# Tuning a minibinder against an antibiotic biosynthesis monooxygenase

A proline, the first of an adjacent pair, sits in a loop between a helix and a strand of our target, an antibiotic biosynthesis monooxygenase from Gammaproteobacteria. A 72-residue minibinder is modelled across all three elements. Every structure and binding effect here is computed, not measured, and may be mistaken.

Target sequence: MNDTMQHHHVTLIPRGNKVTETYELLLQCAKQVSLKKNENGPISWCASYDENKKHFFVDALFPSQEAVEFHQKNLKPILENASELITAPPETIVRHVFSTAP

Starting binder: SPYDDLSPEEEQMLRRLLNNLILFGDPEWVVRGMTPEEIELIVRIIRRQFPRMSPEQREVVREFLREVERQQ

A model of the two together, with the target as the first chain:
């Protein structure tokens, strides 16, 4: 009912020999998000890497559930081979956003 | 929330499942990433939410449920 802004925090754990390939997959995702920026999808999308844990993180801000669903369709073709690169389907934590600042 | 009768934890589990099923299209892999306890919980959540799901959500959930049964 409430279609509020959503923050998604995603954790991806690469397979032991696939850190570089996972990095490259996430760069490909960033490029695709950017290509569709003016159509729909997240307001912001960033990927980061924790070298100690060897985990990648994606943090994305979506204005609505519709934007989330657009994003899912947008990235699906890129992510179809992700099971070869990461140990398990990503953990995703969704939080409803009550405030933002520039 | 479209998930009025779910606790926050239950909602997170369902959103994670749907996100992974839709993005990756690999229900066998998604099932393998879950514990038996998580599967038991999510199946109960799915039963409560199925009538409120979109057709696309129902399709991916059906594939997930078939895979859960296959792996029993």
């Amino acid at each position: 009912m409430n279609d509020t802004m959503q923050h998604h925090h995603v954790t991806l754990i690469p397979r032991g020999n696939k850190v570089t390939e996972t990095y490259e997959l996430l760069l490909q995702c960033a490029k695709q998000v950017s290509l569709k920026k003016n159509e729909n999808g997240p307001i912001s999308w960033c990927a980061s890497y924790d070298e100690n844990k060897k985990h990648f993180f994606v943090d994305a801000l979506f204005p609505s559930q519709e934007a989330v669903e657009f994003h899912q369709k947008n990235l699906k073709p890129i992510l179809e081979n992700a099971s070869e690169l990461i140990t398990a389907p990503p953990e995703t934590i969704v939080r409803h956003v009550f405030s933002t600042a520039p | 929330s479209p998930y009025d009768d779910l606790s926050p934890e239950e909602e997170q589990m369902l959103r994670r499942l749907l996100n992974n099923l839709i993005l990756f299209g690999d229900p066998e892999w998604v099932v393998r990433g879950m514990t038996p306890e998580e599967i038991e919980l999510i199946v109960r959540i799915i039963r409560r939410q199925f009538p409120r799901m979109s057709p696309e959500q129902r399709e991916v959930v059906r594939e997930f449920l078939r895979e859960v049964e296959r792996q029993q």

That proline is the target's Pro89. The binder's first helix spans the target's strand (Glu91, Val94) and helix (Gln65, Gln72, Leu79), while its second helix covers the proline loop. Each variant is compared with the working design, the best so far. Swaps always refer to the binder.

1. What does a smaller aromatic ring do in the second helix? W29F replaces a tryptophan lying against the target's Ser83, Ile86, Ala88 and Pro89. Result: computed binding goes down. Phe29 keeps those neighbours and adds Thr87, and the binder's Phe24 reaches Ile86. However, the binder's Arg32 now approaches the target's Arg15. That repulsion, or the smaller ring surface, may be the cost.

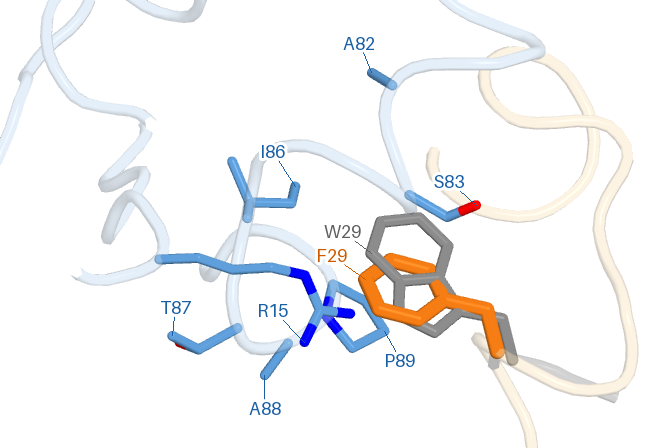
W29F beside the target's Ile86, Ala88 and Pro89, with the old side chain gray, the new one orange and target residues blue. In every panel, a dashed line is a polar contact in that particular model; the discussion ignores those that don't recur across predictions.

2. Does the start of the chain matter? S1F changes a serine that only grazes the target's Asn2. Result: the swap is predicted to be neutral and is not kept. Phe1 merely brushes the target's Gln65, probably burying too little surface to count.

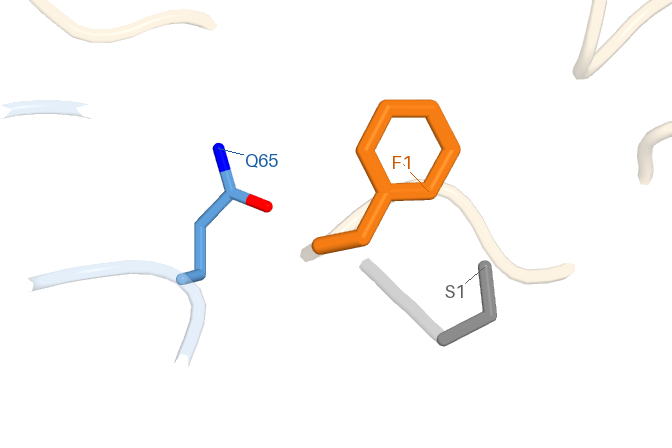
S1F near the target's Gln65, with the old binder overlaid on the new pose.

3. How do smaller side chains fare mid-interface? R16K/L23A/F24V alters Arg16, salt-bridged to the target's Glu91; Leu23, against Gln72 and Leu79; and Phe24, against Leu79, Ala82 and Pro90. Result: computed binding falls sharply. The binder can no longer be placed reliably. Lost hydrophobic cover around Leu79 is a plausible cause, though the swaps cannot be separated.

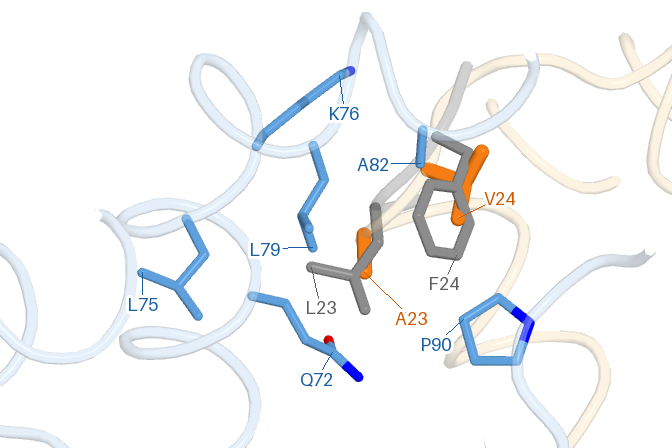
F24V and L23A by the target's Gln72, Leu79, Ala82 and Pro90.

4. What about greasier side chains along the first helix? Q12I/R16Y/L23W replaces Gln12, which touches the target's Val94 and hydrogen-bonds to its backbone, along with Arg16 by Glu91 and Leu23 by Gln72 and Leu79. Result: the variant scores far below the working design. Its docking is uncertain. Isoleucine's side chain cannot hydrogen-bond, and tryptophan may crowd the target's helix.

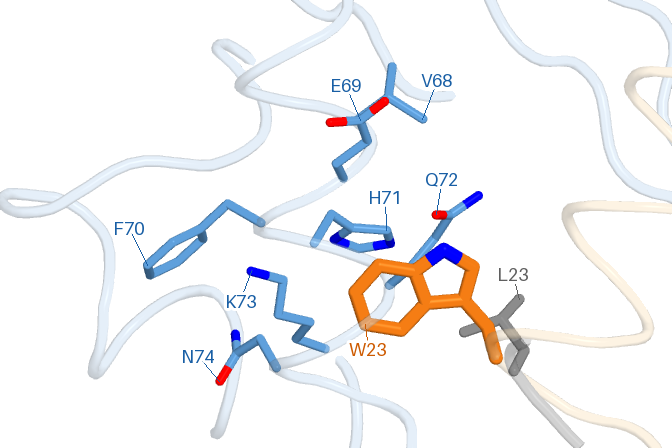
L23W near the target's His71 and Gln72, with the variant overlaid on the earlier design's pose.

5. Can an acid stand in for an amide? Q12E changes only the glutamine bonded to the target's Val94 backbone. Result: the swap is predicted to be strongly deleterious. No dependable pose emerges. Glutamate has nearly glutamine's shape but is charged and lacks its hydrogen-donating NH2, suggesting that this spot needs a neutral donor for a backbone carbonyl.

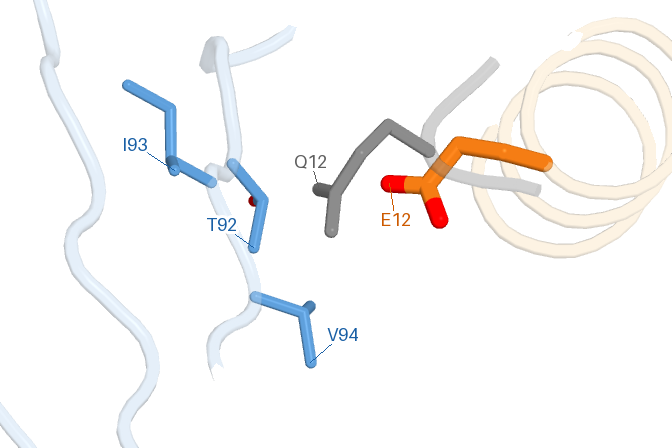
Q12E beside the target's Thr92, Ile93 and Val94.

6. How do aromatic rings suit the target's strand? S1L/Q12F/R16Y changes Ser1, loosely near Asn2; Gln12, bonded to Val94; and Arg16, paired with Glu91. Result: computed binding drops steeply. The model cannot settle on a placement. Losing the Gln12 amide could be enough, although the other swaps may contribute.

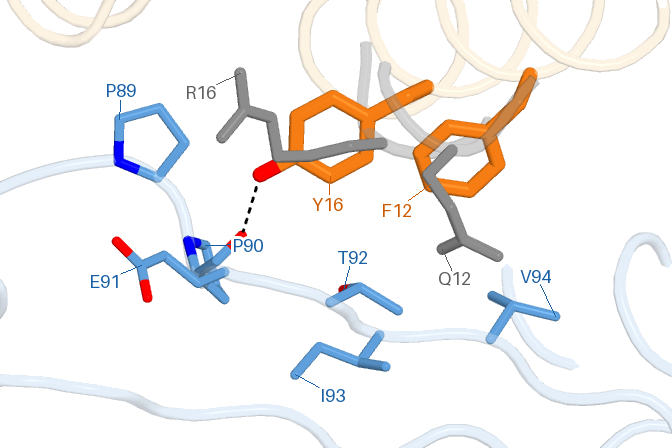
R16Y and Q12F along the target's Glu91, Thr92 and Val94.

7. What happens when nonpolar contacts turn polar? I22E/L23T/V30D replaces Ile22, against the target's Gln72; Leu23, against Gln72 and Leu79; and Val30, against Pro89. Result: the combination is predicted to weaken binding. The pose is unreliable, but burying polar groups against leucine and proline would probably cost favourable contacts with water.

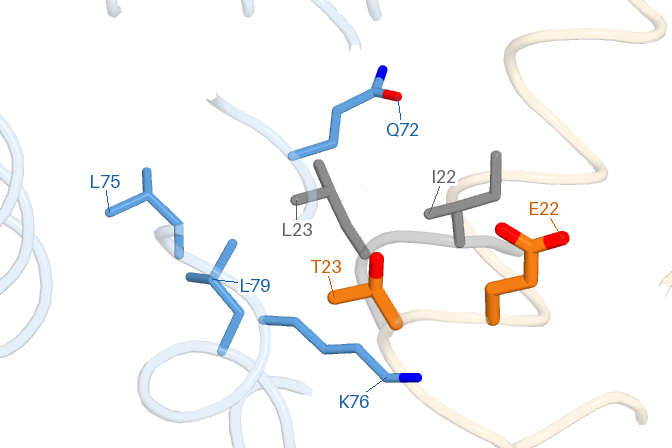
L23T and I22E near the target's Gln72, Lys76 and Leu79.

8. How does proline behave inside the first helix? R15P removes an arginine that hydrogen-bonds to the target's Gln65 and leans on Val94. Result: this variant scores below the working design. Pro15 still touches Val94, and the binder's Asn19 gains a hydrogen bond to Thr92, but the Gln65 bond is gone. Proline, lacking a backbone NH, may also strain the helix.

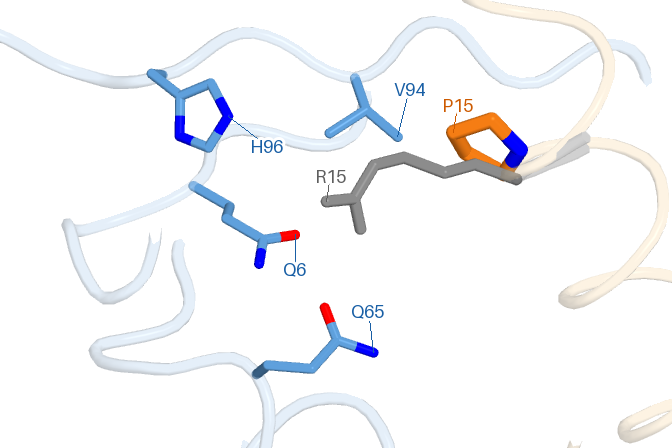
R15P near the target's Gln65, Val94 and His96.

9. What if a short amide replaces a long, charged side chain? R16N changes the arginine that rests against the target's Glu91 and forms a salt bridge with it. Result: computed binding goes up, and this becomes the working design. Asn16 hydrogen-bonds to the Thr92 backbone, and the binder's Asn19 also bonds to Thr92. A short link to the strand's backbone may be worth more than a flexible salt bridge competing with water.

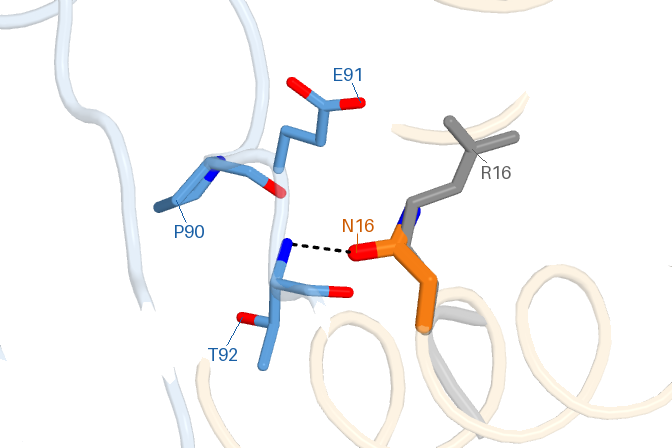
R16N beside the target's Pro90, Glu91 and Thr92.

10. How do tyrosines sit on the first helix? R15Y/L23Y/S54T changes Arg15, now touching only the target's Val94; Leu23, against Gln72 and Leu79; and Ser54, in a loop without lasting target contact. Result: the trio is predicted to strengthen binding and is carried forward. Tyr23 keeps leucine's neighbours while also touching and hydrogen-bonding to His71. Tyr15 stays against Val94, Thr54 remains unengaged, and the binder's Trp29 reaches Ala82. Hydrogen bonds from the binder's Asn19 to Thr92 and its Ile22 backbone to Lys76 disappear. Tyr23's ring and hydroxyl offer a likely explanation, but no swap is isolated.

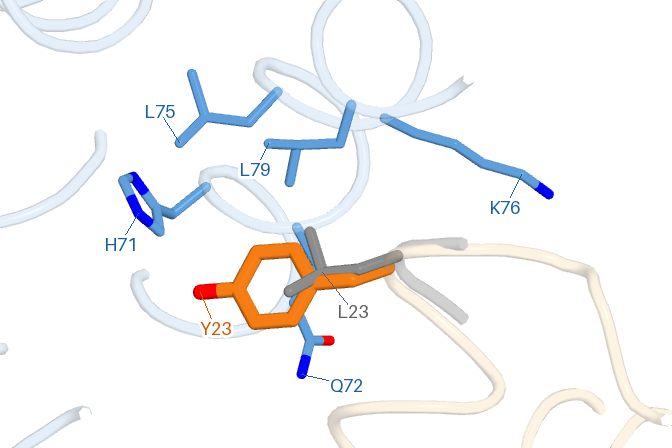
L23Y among the target's His71, Gln72, Leu75 and Leu79.

11. Does charge matter away from the contacts? R32D reverses it at a second-helix position with no persistent target partner. Result: computed binding goes down. Asp32 has no such partner either, so the contacts leave this unexplained.

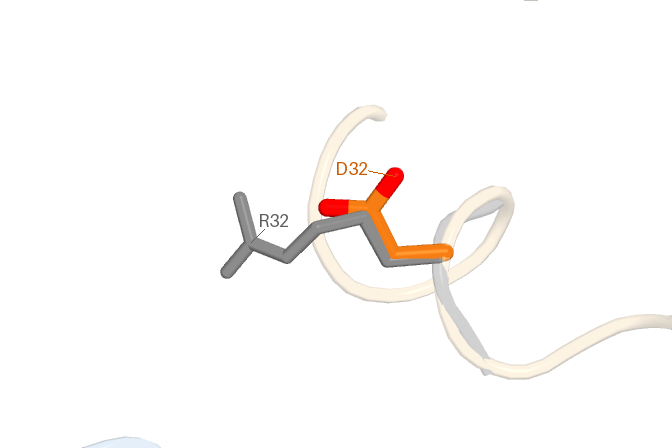
R32D, with no target residue close enough to draw.

12. What follows from changing both ends of the interface? Q12M/D26Q/W29L replaces Gln12, bonded to the target's Val94; Asp26, a loop residue skimming Ser83; and Trp29, spread from Ala82 to Pro89. Result: the variant scores far below the working design. Its placement is unresolved. Losing the amide and losing the broad ring could both contribute.

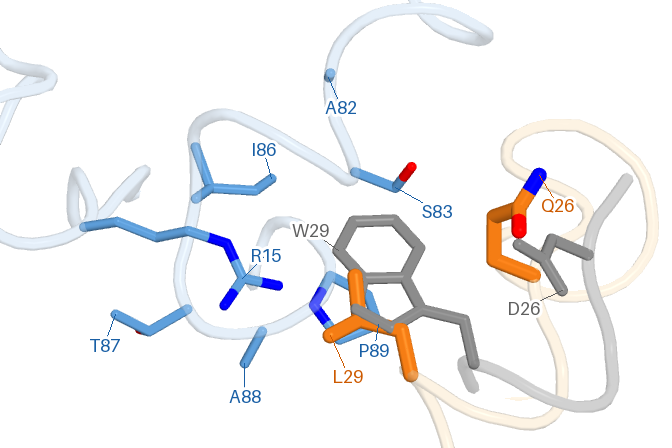
W29L and D26Q near the target's Ser83, Ile86 and Pro89.

13. How does the site respond to new side-chain shapes? Q12L/N19S/F24I changes Gln12, bonded to the target's Val94; Asn19, hydrogen-bonded to Gln72; and Phe24, against Leu79, Ala82 and Pro90. Result: the set is predicted to weaken binding greatly. The binder shifts. Ser19 retains the Gln72 bond, but Leu12 touches Val94 without bonding, Ile24 keeps only Pro90, and Tyr23 leaves His71. New contacts with the target's Thr92, Lys73 and Lys76 apparently do not compensate.

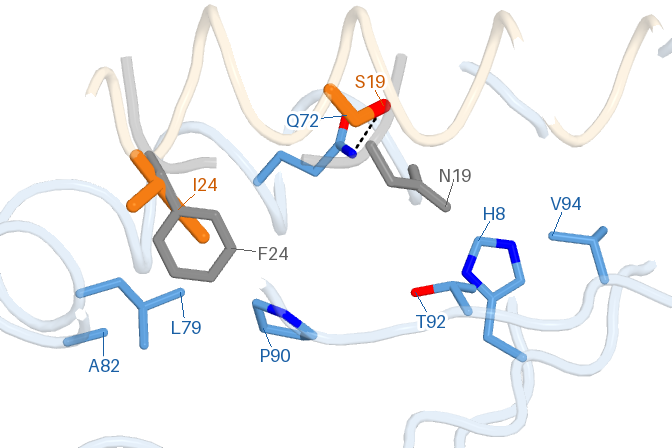
F24I and N19S with the target's Gln72, Leu79, Ala82 and Pro90.

14. What does a positive charge do beside the target's helix? Y23K replaces the tyrosine that bonds to His71 and lies against Gln72 and Leu79. Result: computed binding plunges. No trustworthy pose remains. Lysine probably cannot match the ring's packing, and its charge may sit badly near Leu79 and the target's own lysines.

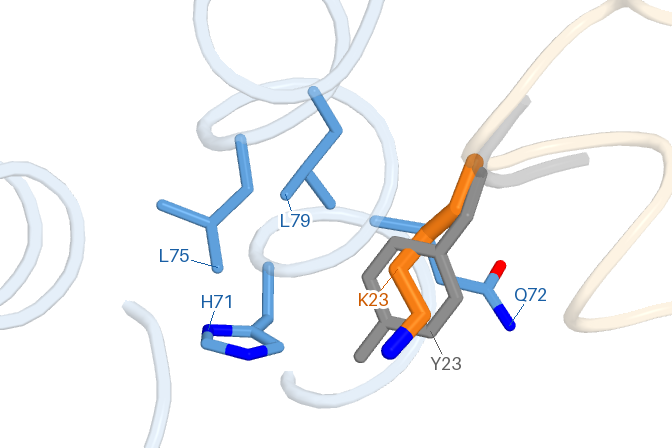
Y23K facing the target's His71, Gln72 and Leu79.

15. How does a mix of glutamines and phenylalanine fare? N16Q/Y23Q/G33F changes Asn16, bonded to the target's Thr92 backbone; Tyr23, against His71, Gln72 and Leu79; and Gly33, just skirting Pro89. Result: the combination is predicted to be deleterious. Gln16 keeps the Thr92 bond and touches Glu91, while Phe33 covers Thr87, Ala88 and Pro89. Gln23 bonds to the Gln72 backbone but loses His71, perhaps the main cost. The binder's Trp29 also leaves Ala82, and its Glu56 nears the like-charged Glu69.

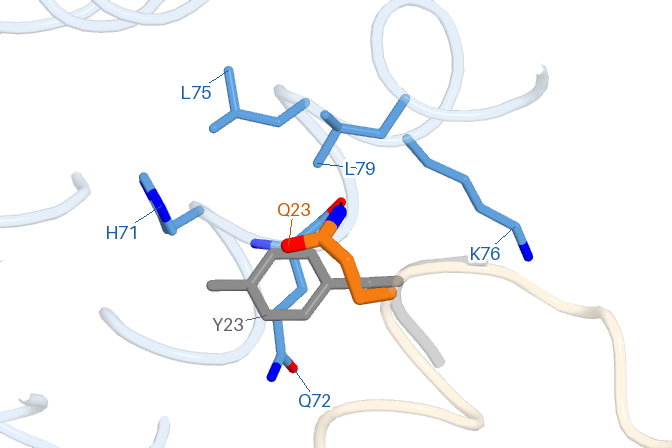
Y23Q beside the target's His71, Gln72 and Leu79.

16. What do methionine and histidine bring? Q12M/D26H replaces Gln12, bonded to the target's Val94, and Asp26, marginally touching Ser83. Result: computed binding goes down markedly. His26 remains peripheral, Met12 only brushes Thr92 and Val94, and the binder's Tyr23 loses its hydrogen bond to His71. Methionine has roughly glutamine's reach without its amide, which again points to the backbone bond.

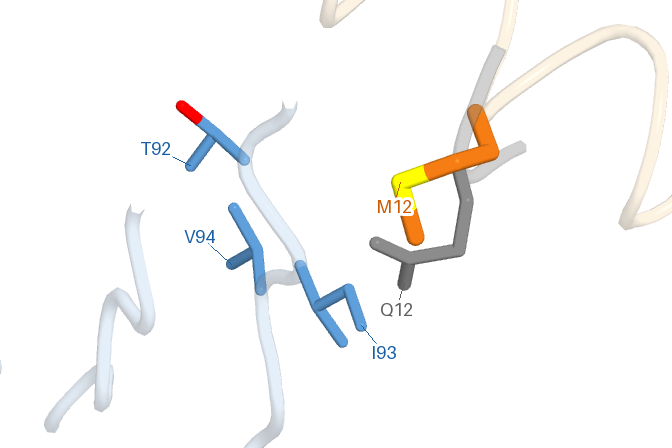
Q12M next to the target's Thr92, Ile93 and Val94.

17. What if polar tips give way to hydrocarbon? S1E/Q12L/Y23F removes the Gln12 amide bonded to the target's Val94 and the Tyr23 hydroxyl by His71, and adds charge at Ser1, faintly touching Asn2. Result: this variant scores far below the working design. Its docking is unclear. Every change at position 12 has accompanied a large drop, so the hydroxyl's own worth remains unknown.

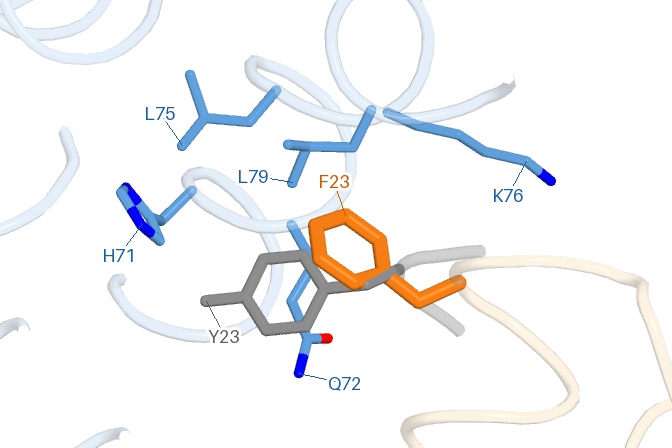
Y23F near the target's His71, Gln72 and Leu79.

18. What comes of removing one side chain and adding another? I22G/G33S changes Ile22, against the target's Gln72, and Gly33, at the fringe of Pro89. Result: computed binding rises sharply, and both swaps are kept. Gly22 only skims Gln72 and Lys76, while Ser33 settles against Pro89. The binder's Thr54 now hydrogen-bonds to Glu69, and its Glu56 rests against that residue. Gln12 loses its packing with Val94 but keeps the backbone bond. Removing isoleucine's bulk may let the binder sit closer to the target's helix, though neither swap is tested alone.

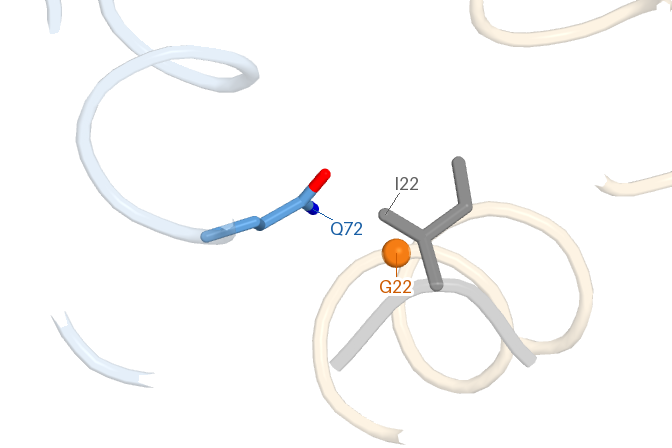
I22G beside the target's Gln72.

This last variant is the best overall. It carries R15Y/R16N/I22G/L23Y/G33S/S54T and is predicted to bind far more strongly than the start, with a confidently modelled interface.

Final binder: SPYDDLSPEEEQMLYNLLNNLGYFGDPEWVVRSMTPEEIELIVRIIRRQFPRMTPEQREVVREFLREVERQQ

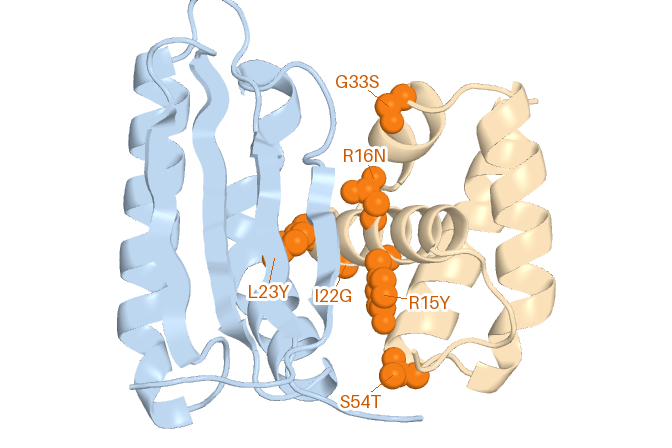
The final complex, with the target pale blue, the binder pale orange and side chains changed from the start as orange spheres.

What does this target want? Along its strand and the adjoining loop, the predictions favour neutral amides that bond to backbone: the binder's Gln12 to Val94, Asn16 to Thr92 and Asn20 to Pro90. Asn19 adds a bond to Gln72.

Around these, they favour aromatic rings. The binder's Tyr23 covers Leu79 and bonds to His71, Phe24 spans Leu79, Ala82 and Pro90, and Trp29 lies over the proline loop. Tyr15 rests on Val94 and, in the final model, bonds to His96. Small residues at binder positions 22 and 33 are favoured as a pair, accompanied by a hydrogen bond from Thr54 to the target's Glu69 and a salt bridge from Glu56 to its Lys73.

The predictions argue against replacing the binder's Gln12, even with glutamate, and against proline at 15, lysine at 23, a smaller ring at 29 or aspartate at 32.